# Editing a nanobody against a Campylobacter single-stranded DNA-binding protein

The target is the single-stranded DNA-binding protein of Campylobacter sp.

Target sequence: MNIVILKGRLTRDSEIKEFQGGGKVLNNALALSRVWYDQDRNKHEETDFVDIKANFVDIKANNGVADFIAKWFKKGDGISIEGRLKQESWHDKETGANRSRIVVLVENAFLS

Starting nanobody, numbered sequentially along its chain: DVQLVESGGGLVQAGGSLRVSCAASGRITSNLVMGWFRQAPGKEREFVAAILLRNGSTYYADSVKGRFTISRDSAKNTVYLQMNSLKPEDTAVYYCAAAETIYVNGGDVPIPWAYWGQGTQVTVSS

Here is the predicted structure of the unmutated complex.
């Protein structure tokens, strides 16, 4: 079983890349945030949201899902996604190194 | 629930302009999608335009691109359809519609239009 469910904000406006075979791909990232409170609540109400840690998760979408995300969502918009983890691997021509990244391949997306 | 009221329909000469309005009331969230459909006599209802209230993203049917503009006034929960360069073929009852969300599931998924207005007549004379 390989299922990922995330809620976050898009880090940039999406761009669609089209390939000669008719396929479409979107690459973006989600900012995932958490909020933490300390014991000094009056002073913290204005600073709690400054102390948010954010994690970035690379996302990828193809075809109709890519079109949907690019059409309806802008940089900073909240989005909920369902998808699966994929490892993408390649050989870096300049350095000769093998490289990889983990992305979430988005299969479903909706407002959040 | 959401209630929708259209206004601004009427008679206009070909080449002219007209603006119709749709006011939404009831349980309104920023995620509401509002849009316009039209139905000419003897034809099926067809999609015209849609807007997401949250961010102003818009979508248009090919037949109206470049001539029609959908816009919003988020403070009033109202959307407008500005119709320019009108043609006799644009004659129809124009319906406002709304959906509480948009989503996609592995492919194209139609907007789940759940709420409808009663319509406003637009007539374009030649």
């Amino acid at each position: 079983m390989n299922i990922v469910i995330l809620k976050g904000r898009l880090t940039r406006d999406s761009e669609i890349k089209e390939f000669q075979g008719g396929g479409k791909v979107l690459n973006n990232a989600l900012a995932l945030s958490r909020v933490w409170y300390d014991q000094d609540r009056n002073k913290h109400e204005e600073t709690d949201f400054v102390d948010i840690k954010a994690n970035f998760v690379d996302i990828k979408a193809n075809n109709g899902v890519a079109d949907f995300i690019a059409k309806w969502f802008k940089k900073g918009d909240g989005i909920s996604i369902e998808g699966r983890l994929k490892q993408e691997s390649w050989h870096d021509k300049e350095t000769g190194a093998n490289r990889s990244r983990i992305v979430v391949l988005v299969e479903n997306a909706f407002l959040s | 629930d959401v209630q929708l009221v259209e206004s601004g329909g009427g008679l206009v000469q070909a080449g002219g302009s007209l603006r119709v309005s749709c006011a939404a009331s009831g349980r309104i969230t920023s995620n509401l999608v509002m849009g316009w459909f039209r139905q000419a006599p003897g034809k099926e209802r067809e999609f015209v335009a849609a807007i997401l209230l949250r961010n102003g993203s818009t979508y248009y049917a090919d037949s109206v691109k470049g001539r029609f503009t959908i816009s919003r006034d988020s403070a009033k929960n109202t959307v407008y359809l500005q119709m320019n360069s009108l043609k006799p073929e644009d004659t129809a009852v124009y319906y406002c519609a709304a959906a509480e969300t948009i989503y996609v599931n592995g492919g194209d998924v139609p907007i789940p239009w759940a709420y409808w207005g009663q319509g406003t007549q637009v007539t374009v004379s030649s």

All structures and all gains or losses in binding described here are computed predictions, and none has been checked by experiment.

Trial 1. The edit I111F, in CDR3, is predicted to impair binding severely. In the starting design, binder Ile111 rests against target Trp72, whereas the phenylalanine variant cannot be placed reliably on the target. Both side chains are hydrophobic, so the likely difficulty is the size and shape of the ring. The starting sequence remains the working design.

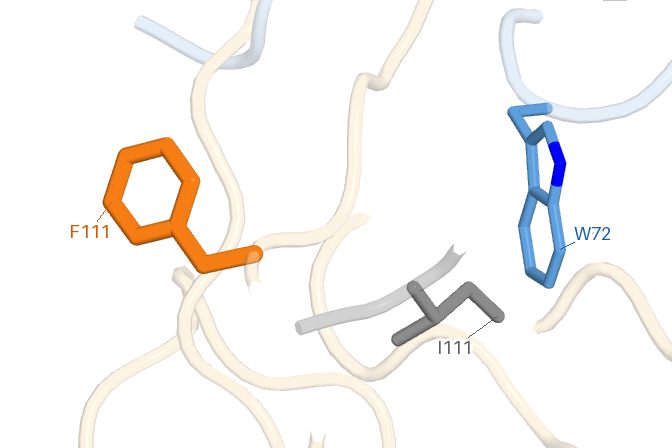
I111F beside target Trp72, with the variant overlaid on the earlier pose and, as in all close-ups, the old side chain gray, the new one orange and target residues blue. Each close-up shows one of several predicted models, with close polar atoms joined by dashes; the discussion ignores those that don't recur across predictions.

Trial 2. N31W, in CDR1, is predicted to impair binding greatly and is dropped. The small binder Asn31 lies against target Leu111, and with tryptophan there no convincing complex emerges. An indole could in principle cover a leucine well, but this position may lack room for it.

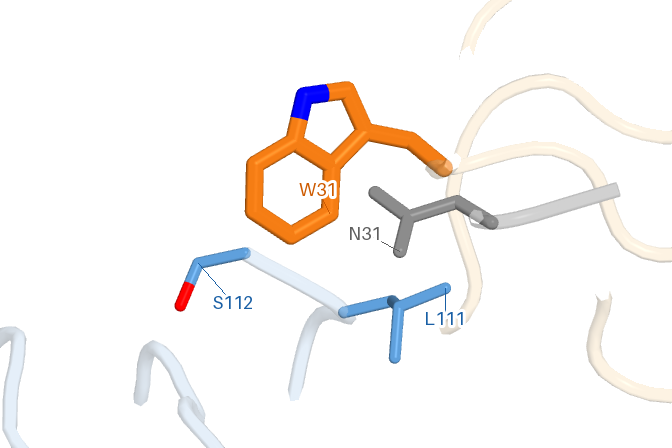
N31W with target Leu111 and Ser112.

Trial 3. L52V in CDR2 and G106R in CDR3 together bring a large predicted impairment, so neither is kept. Binder Leu52 touches target Trp72 and Leu111, while the backbone of binder Gly106 hydrogen-bonds to target Glu107 and Asn108. The variant has no dependable pose. Valine may fall short of leucine's partners, or arginine may crowd the close backbone approach, but the two effects cannot be separated.

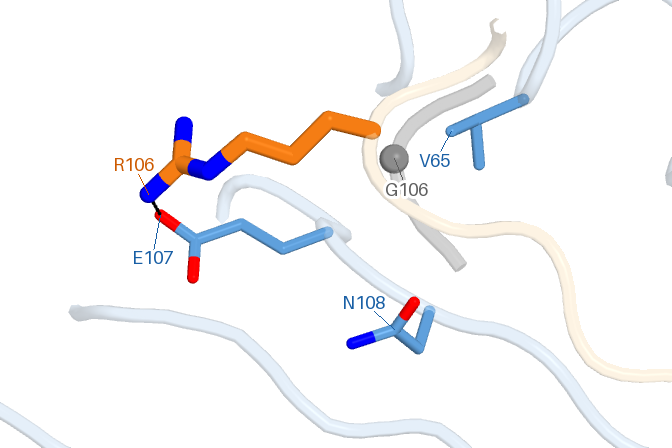
G106R with target Val65, Glu107 and Asn108.

Trial 4. M34V, in CDR1, is predicted to impair binding and is set aside. Binder Met34 has no lasting contact with the target, yet the variant's placement becomes uncertain. The contacts do not explain this result.

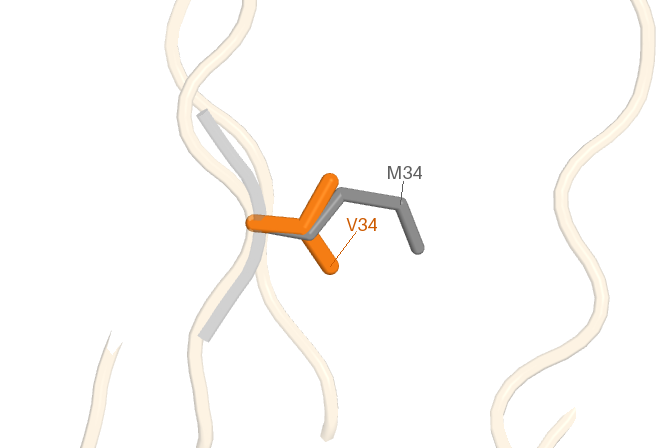
M34V overlaid on the earlier pose, with no target residue near enough to draw.

Trial 5. With L52Y, predicted binding is sharply impaired, and the working design keeps its leucine. That CDR2 side chain meets both Trp72 and Leu111 of the target, and replacing it with tyrosine leaves no trustworthy model of the complex. The site probably fits leucine closely and has trouble accepting a longer, rigid ring with a polar tip.

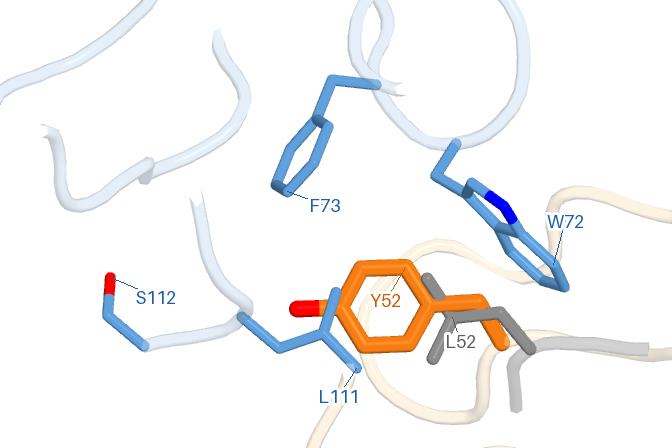
L52Y among target Trp72, Phe73, Leu111 and Ser112.

Trial 6. The CDR3 pair I102V and G106V is predicted to impair binding severely and is discarded. Binder Ile102 sits in a hydrophobic patch formed by target Phe68, Trp72 and Leu111, and binder Gly106 supplies backbone hydrogen bonds. The variant cannot be positioned with confidence. Valine removes a carbon from the first site and restricts the backbone at the second, and either change could be responsible.

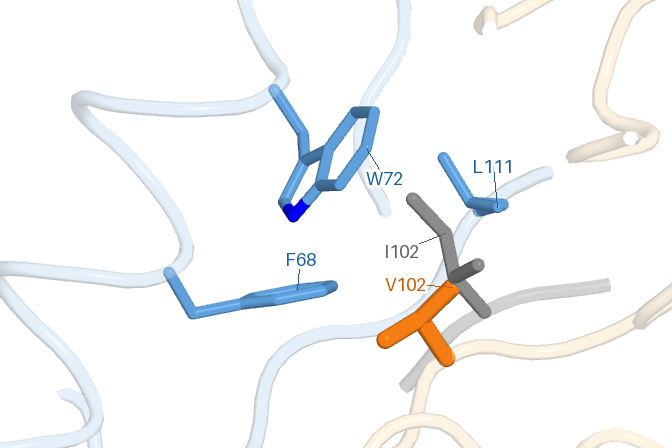
I102V with target Phe68, Trp72 and Leu111.

Trial 7. R54K and S57N, both in CDR2, are predicted to impair binding heavily, and neither goes forward. Binder Arg54 hydrogen-bonds to the backbone of target Gly78 and Ser112, and binder Ser57 lies against target Trp72. No reliable arrangement is found after the edits. Lysine keeps the charge but may be unable to bridge two backbone groups as a guanidinium does, while asparagine may be too large beside the tryptophan.

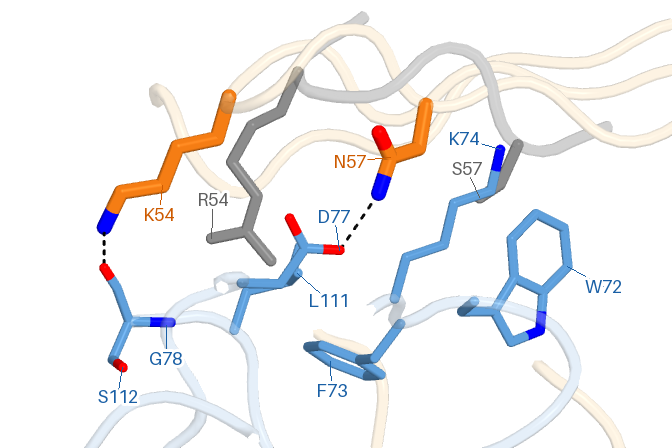
R54K and S57N with target Trp72, Phe73, Lys74, Asp77, Gly78, Leu111 and Ser112.

Trial 8. Combining I102V with Y103A in CDR3 greatly impairs predicted binding, so the working design is unchanged. Binder Ile102 contacts the hydrophobic patch, and its neighbour Tyr103 leans on target Phe110. Trimming both leaves the complex ill defined. I102V is common to this loss and that of trial 6, which casts suspicion on it without isolating it.

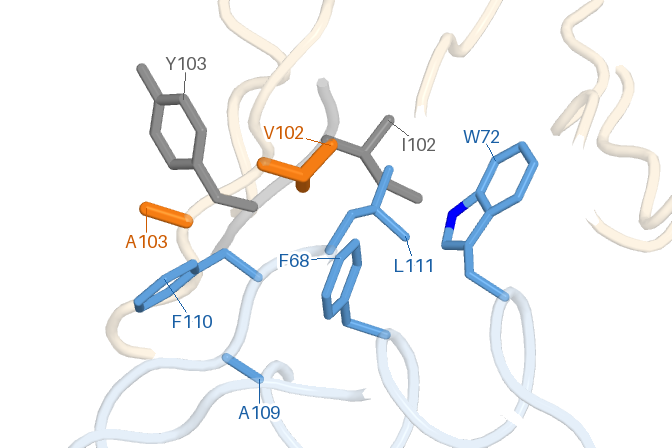
I102V and Y103A with target Phe68, Trp72, Ala109, Phe110 and Leu111.

Trial 9. T29D in CDR1 and I102L in CDR3 are predicted to improve binding, and both enter the working design. Binder Leu102 keeps isoleucine's contacts with target Phe68, Trp72 and Leu111 and adds a main-chain hydrogen bond with that Leu111. Binder Ser57 also gains a hydrogen bond to the backbone of target Trp72. Moving the side-chain branch one carbon outward may let the two backbones approach more closely. Binder residue 29 has no persistent contact before or after, so I102L offers the more visible explanation, although T29D may contribute.

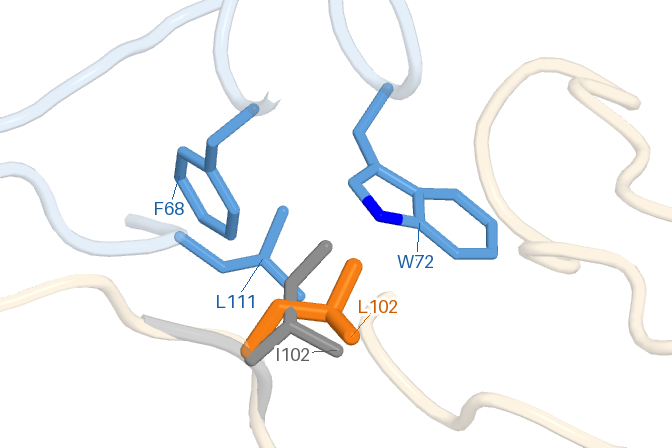
I102L with target Phe68, Trp72 and Leu111.

Trial 10. T101I, in CDR3, is predicted to impair binding severely and is not retained. Binder Thr101 only grazes target Leu111, yet the isoleucine variant has no credible placement. So slight a contact does not account for the loss, and one possibility is that threonine helps shape the loop.

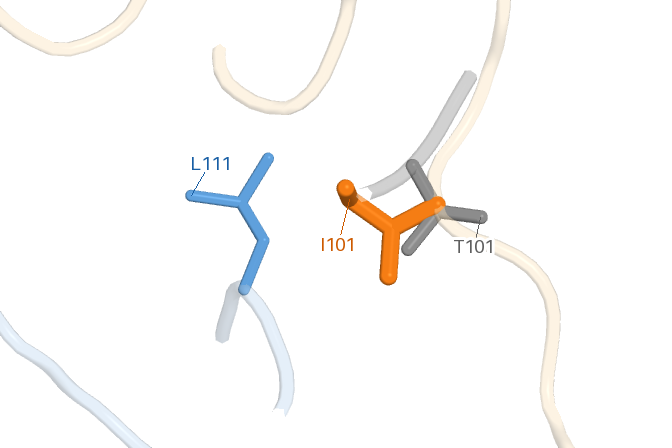
T101I overlaid on the earlier pose, beside target Leu111.

Trial 11. A large impairment is predicted for R54N in CDR2 with L102Q in CDR3, and both are dropped. Binder Arg54 reaches the backbone of target Gly78 and Ser112, and binder Leu102 occupies the hydrophobic patch. The variant gives no dependable complex. Asparagine is probably too short for the first role, and glutamine would bring a polar amide among nonpolar side chains, so either could do the harm.

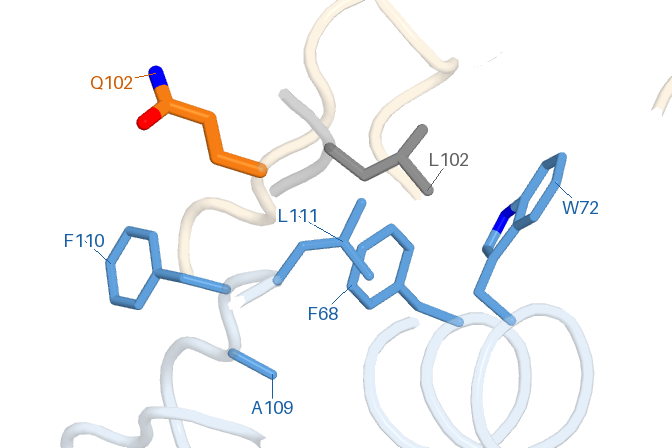
L102Q with target Phe68, Trp72, Ala109, Phe110 and Leu111.

Trial 12. The CDR3 edits N105I and V109M are predicted to improve binding and are carried forward. Binder Asn105 only brushes target Glu107 and Asn108, whereas Ile105 settles against target Asn108 and Phe110. Binder Val109 has no regular partner, but the longer Met109 reaches target Phe68. Elsewhere, binder Arg54 gains contact with target Leu111 and the binder Gly106 backbone bonds to target Asn108, while binder Asn55 loses its packing against target Asp77. The pair plausibly helps by burying more nonpolar surface, though the share of each edit is unknown.

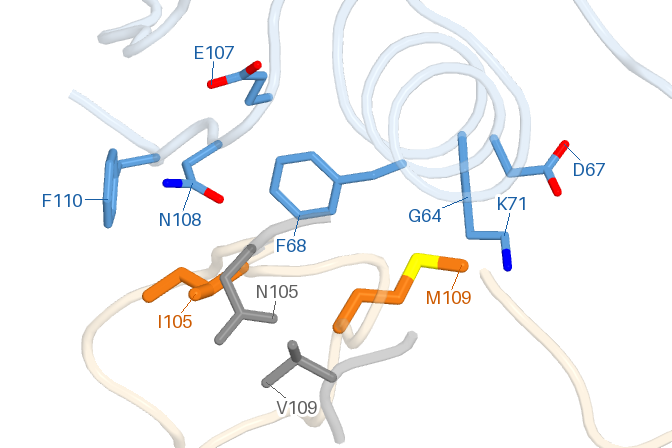
N105I and V109M with target Gly64, Asp67, Phe68, Lys71, Glu107, Asn108 and Phe110.

Trial 13. M34V, now made in the updated working design, is predicted to leave binding about the same and is not adopted. Neither side chain at this CDR1 position engages the target, and binder Ile111 slips off target Trp72 at no evident cost. The contrast with trial 4 suggests that an edit's effect depends on the sequence around it.

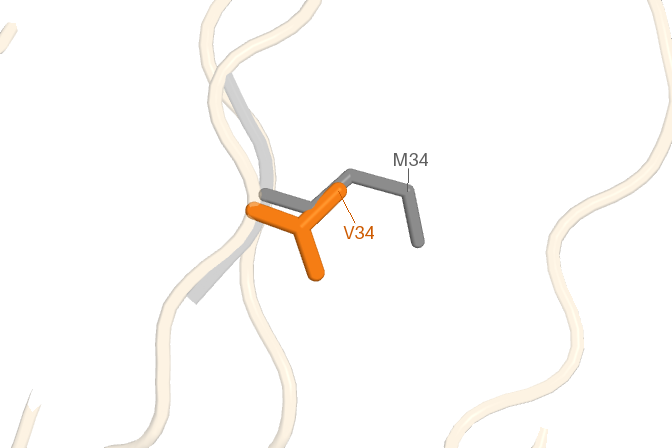
M34V, with no target residue close enough to show.

Trial 14. N55D in CDR2 and I105V in CDR3 are predicted to impair binding greatly, and neither is kept. Binder Asn55 hydrogen-bonds to target Asp77 and the backbone of target Trp72, and it meets target Lys74 through both packing and a backbone hydrogen bond. The variant's position on the target is unresolved. Aspartate lacks the amide's donor group and would set a negative charge beside Asp77, a likely penalty. Valine may also weaken the contact that binder Ile105 makes with target Asn108 and Phe110.

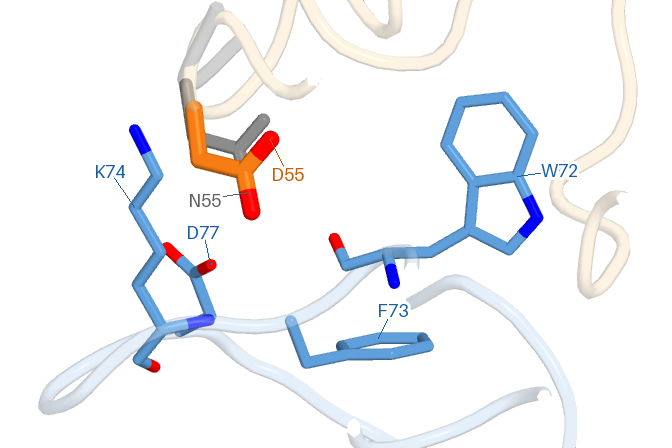
N55D overlaid on the earlier pose, with target Trp72, Phe73, Lys74 and Asp77.

Trial 15. G56P and Y59F, in CDR2, impair predicted binding and are left out. Binder Gly56 scarcely meets target Lys74, while Pro56 forms a backbone hydrogen bond to it. Binder Phe59 preserves tyrosine's packing against target Lys71 and Trp72. Farther away, however, binder Leu102 stops packing against target Leu111. A stiffer turn or the missing hydroxyl may shift the nanobody enough to outweigh the new bond.

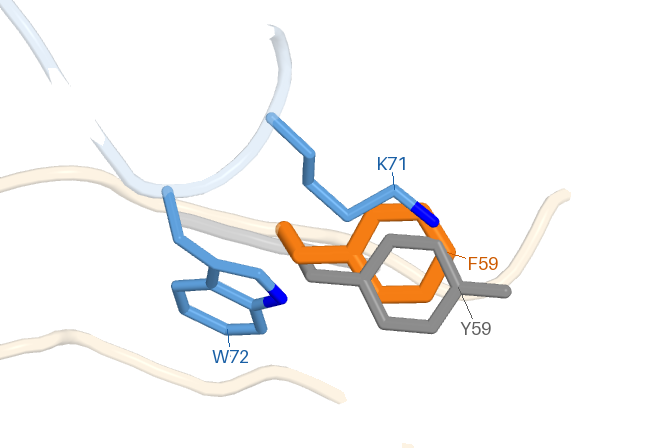
Y59F with target Lys71 and Trp72.

Trial 16. N55H in CDR2 with I105M in CDR3 is predicted to impair binding severely, so the working design stands. Binder Met105 keeps isoleucine's partners. Binder His55 still bonds to target Asp77 but loses asparagine's hydrogen bonds with target Trp72 and Lys74. Binder Arg54 exchanges its bond to the target Gly78 backbone for a salt bridge with Asp77. In addition, the binder Thr58 backbone bonds to target Lys71, and binder Ile111 leaves target Trp72. The pattern suggests that histidine disturbs the CDR2 network, although a cost from methionine cannot be excluded.

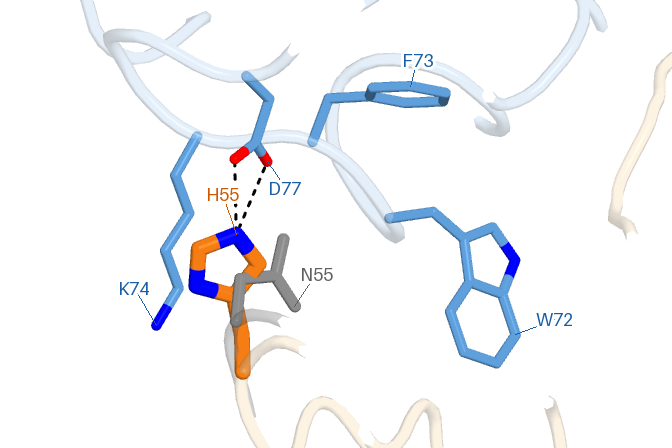
N55H with target Trp72, Phe73, Lys74 and Asp77.

Trial 17. P110R, in CDR3, is predicted to improve binding and joins the working design. Neither proline nor arginine makes a sustained target contact, so the effect appears indirect. Binder Met109 now reaches target Trp72, and binder Ser57 bonds to the backbone of target Lys71. Meanwhile binder Tyr59 loses contact with that lysine, and binder Ile111 with the tryptophan. Removing proline's constraint may let the loop seat the neighbouring methionine better.

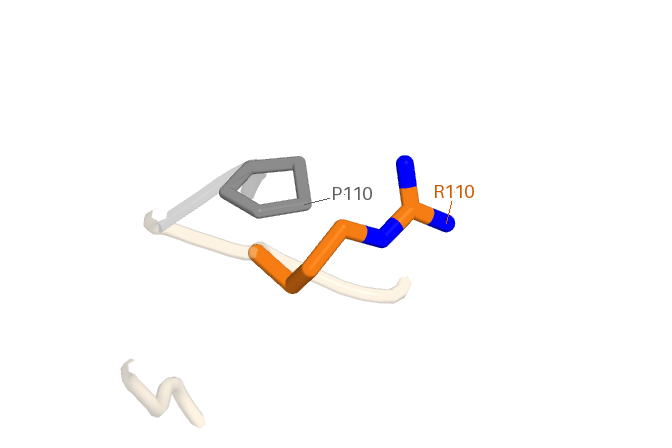
P110R, with no target residue within drawing range.

Trial 18. I28V in CDR1 and Y103S in CDR3 leave predicted binding essentially unchanged and are not taken up. Binder residue 28 has no steady partner in either form, and binder Ser103 still touches target Phe110. Binder Ser57 gains a bond to the target Trp72 backbone and binder Tyr59 regains target Lys71, while binder Arg54 loses its packing against target Asp77. The aromatic ring at position 103 thus seems dispensable in this setting.

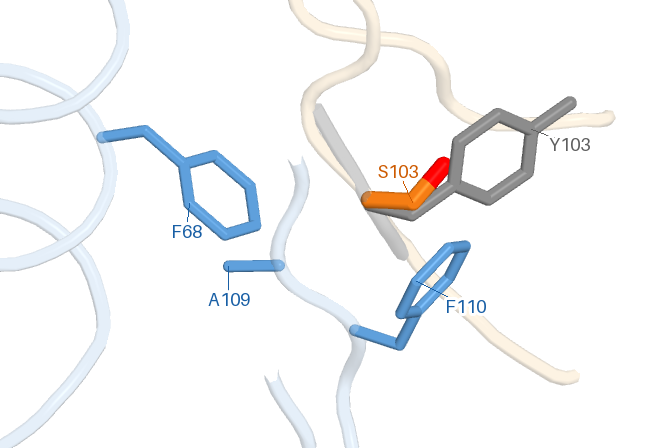
Y103S with target Phe68, Ala109 and Phe110.

The best design overall is the working design from trial 17, which carries T29D, I102L, N105I, V109M and P110R. It is predicted to bind far better than the start, with moderate confidence in the modelled interface.

Final sequence: DVQLVESGGGLVQAGGSLRVSCAASGRIDSNLVMGWFRQAPGKEREFVAAILLRNGSTYYADSVKGRFTISRDSAKNTVYLQMNSLKPEDTAVYYCAAAETLYVIGGDMRIPWAYWGQGTQVTVSS

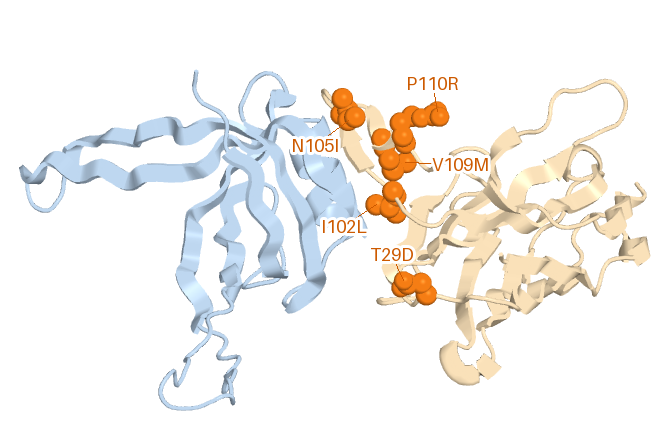
The final complex, with the target pale blue, the binder pale orange and the side chains that differ from the start as orange spheres.

The predictions favor a binder that covers the target's Phe68, Trp72 and Leu111 with well-fitted aliphatic side chains: leucine at binder positions 52 and 102 and methionine at 109. Binder Val104 extends this cover to target Val65 and Ala109, and binder Ile105 lies against target Asn108. The backbone of binder residues 102, 104 and 106 adds hydrogen bonds along the target strand from Asn108 to Leu111. Arginine is favored over proline at binder position 110, while 103 appears to accept a small residue. The support for Leu102, Ile105 and Met109 comes from paired edits.

At the polar edge of the site, the predictions favor keeping binder Arg54, which reaches the backbone of target Gly78 and Ser112, and binder Asn55, whose small neutral amide suits target Asp77 and the Trp72 backbone. They disfavor the larger aromatics tried at binder positions 31, 52 and 111, and isoleucine at 101. Less certainly, because those edits came in pairs, they also argue against a shorter or polar residue at binder position 102, against aspartate or histidine at 55, and against replacing the binder's Gly56 or Gly106.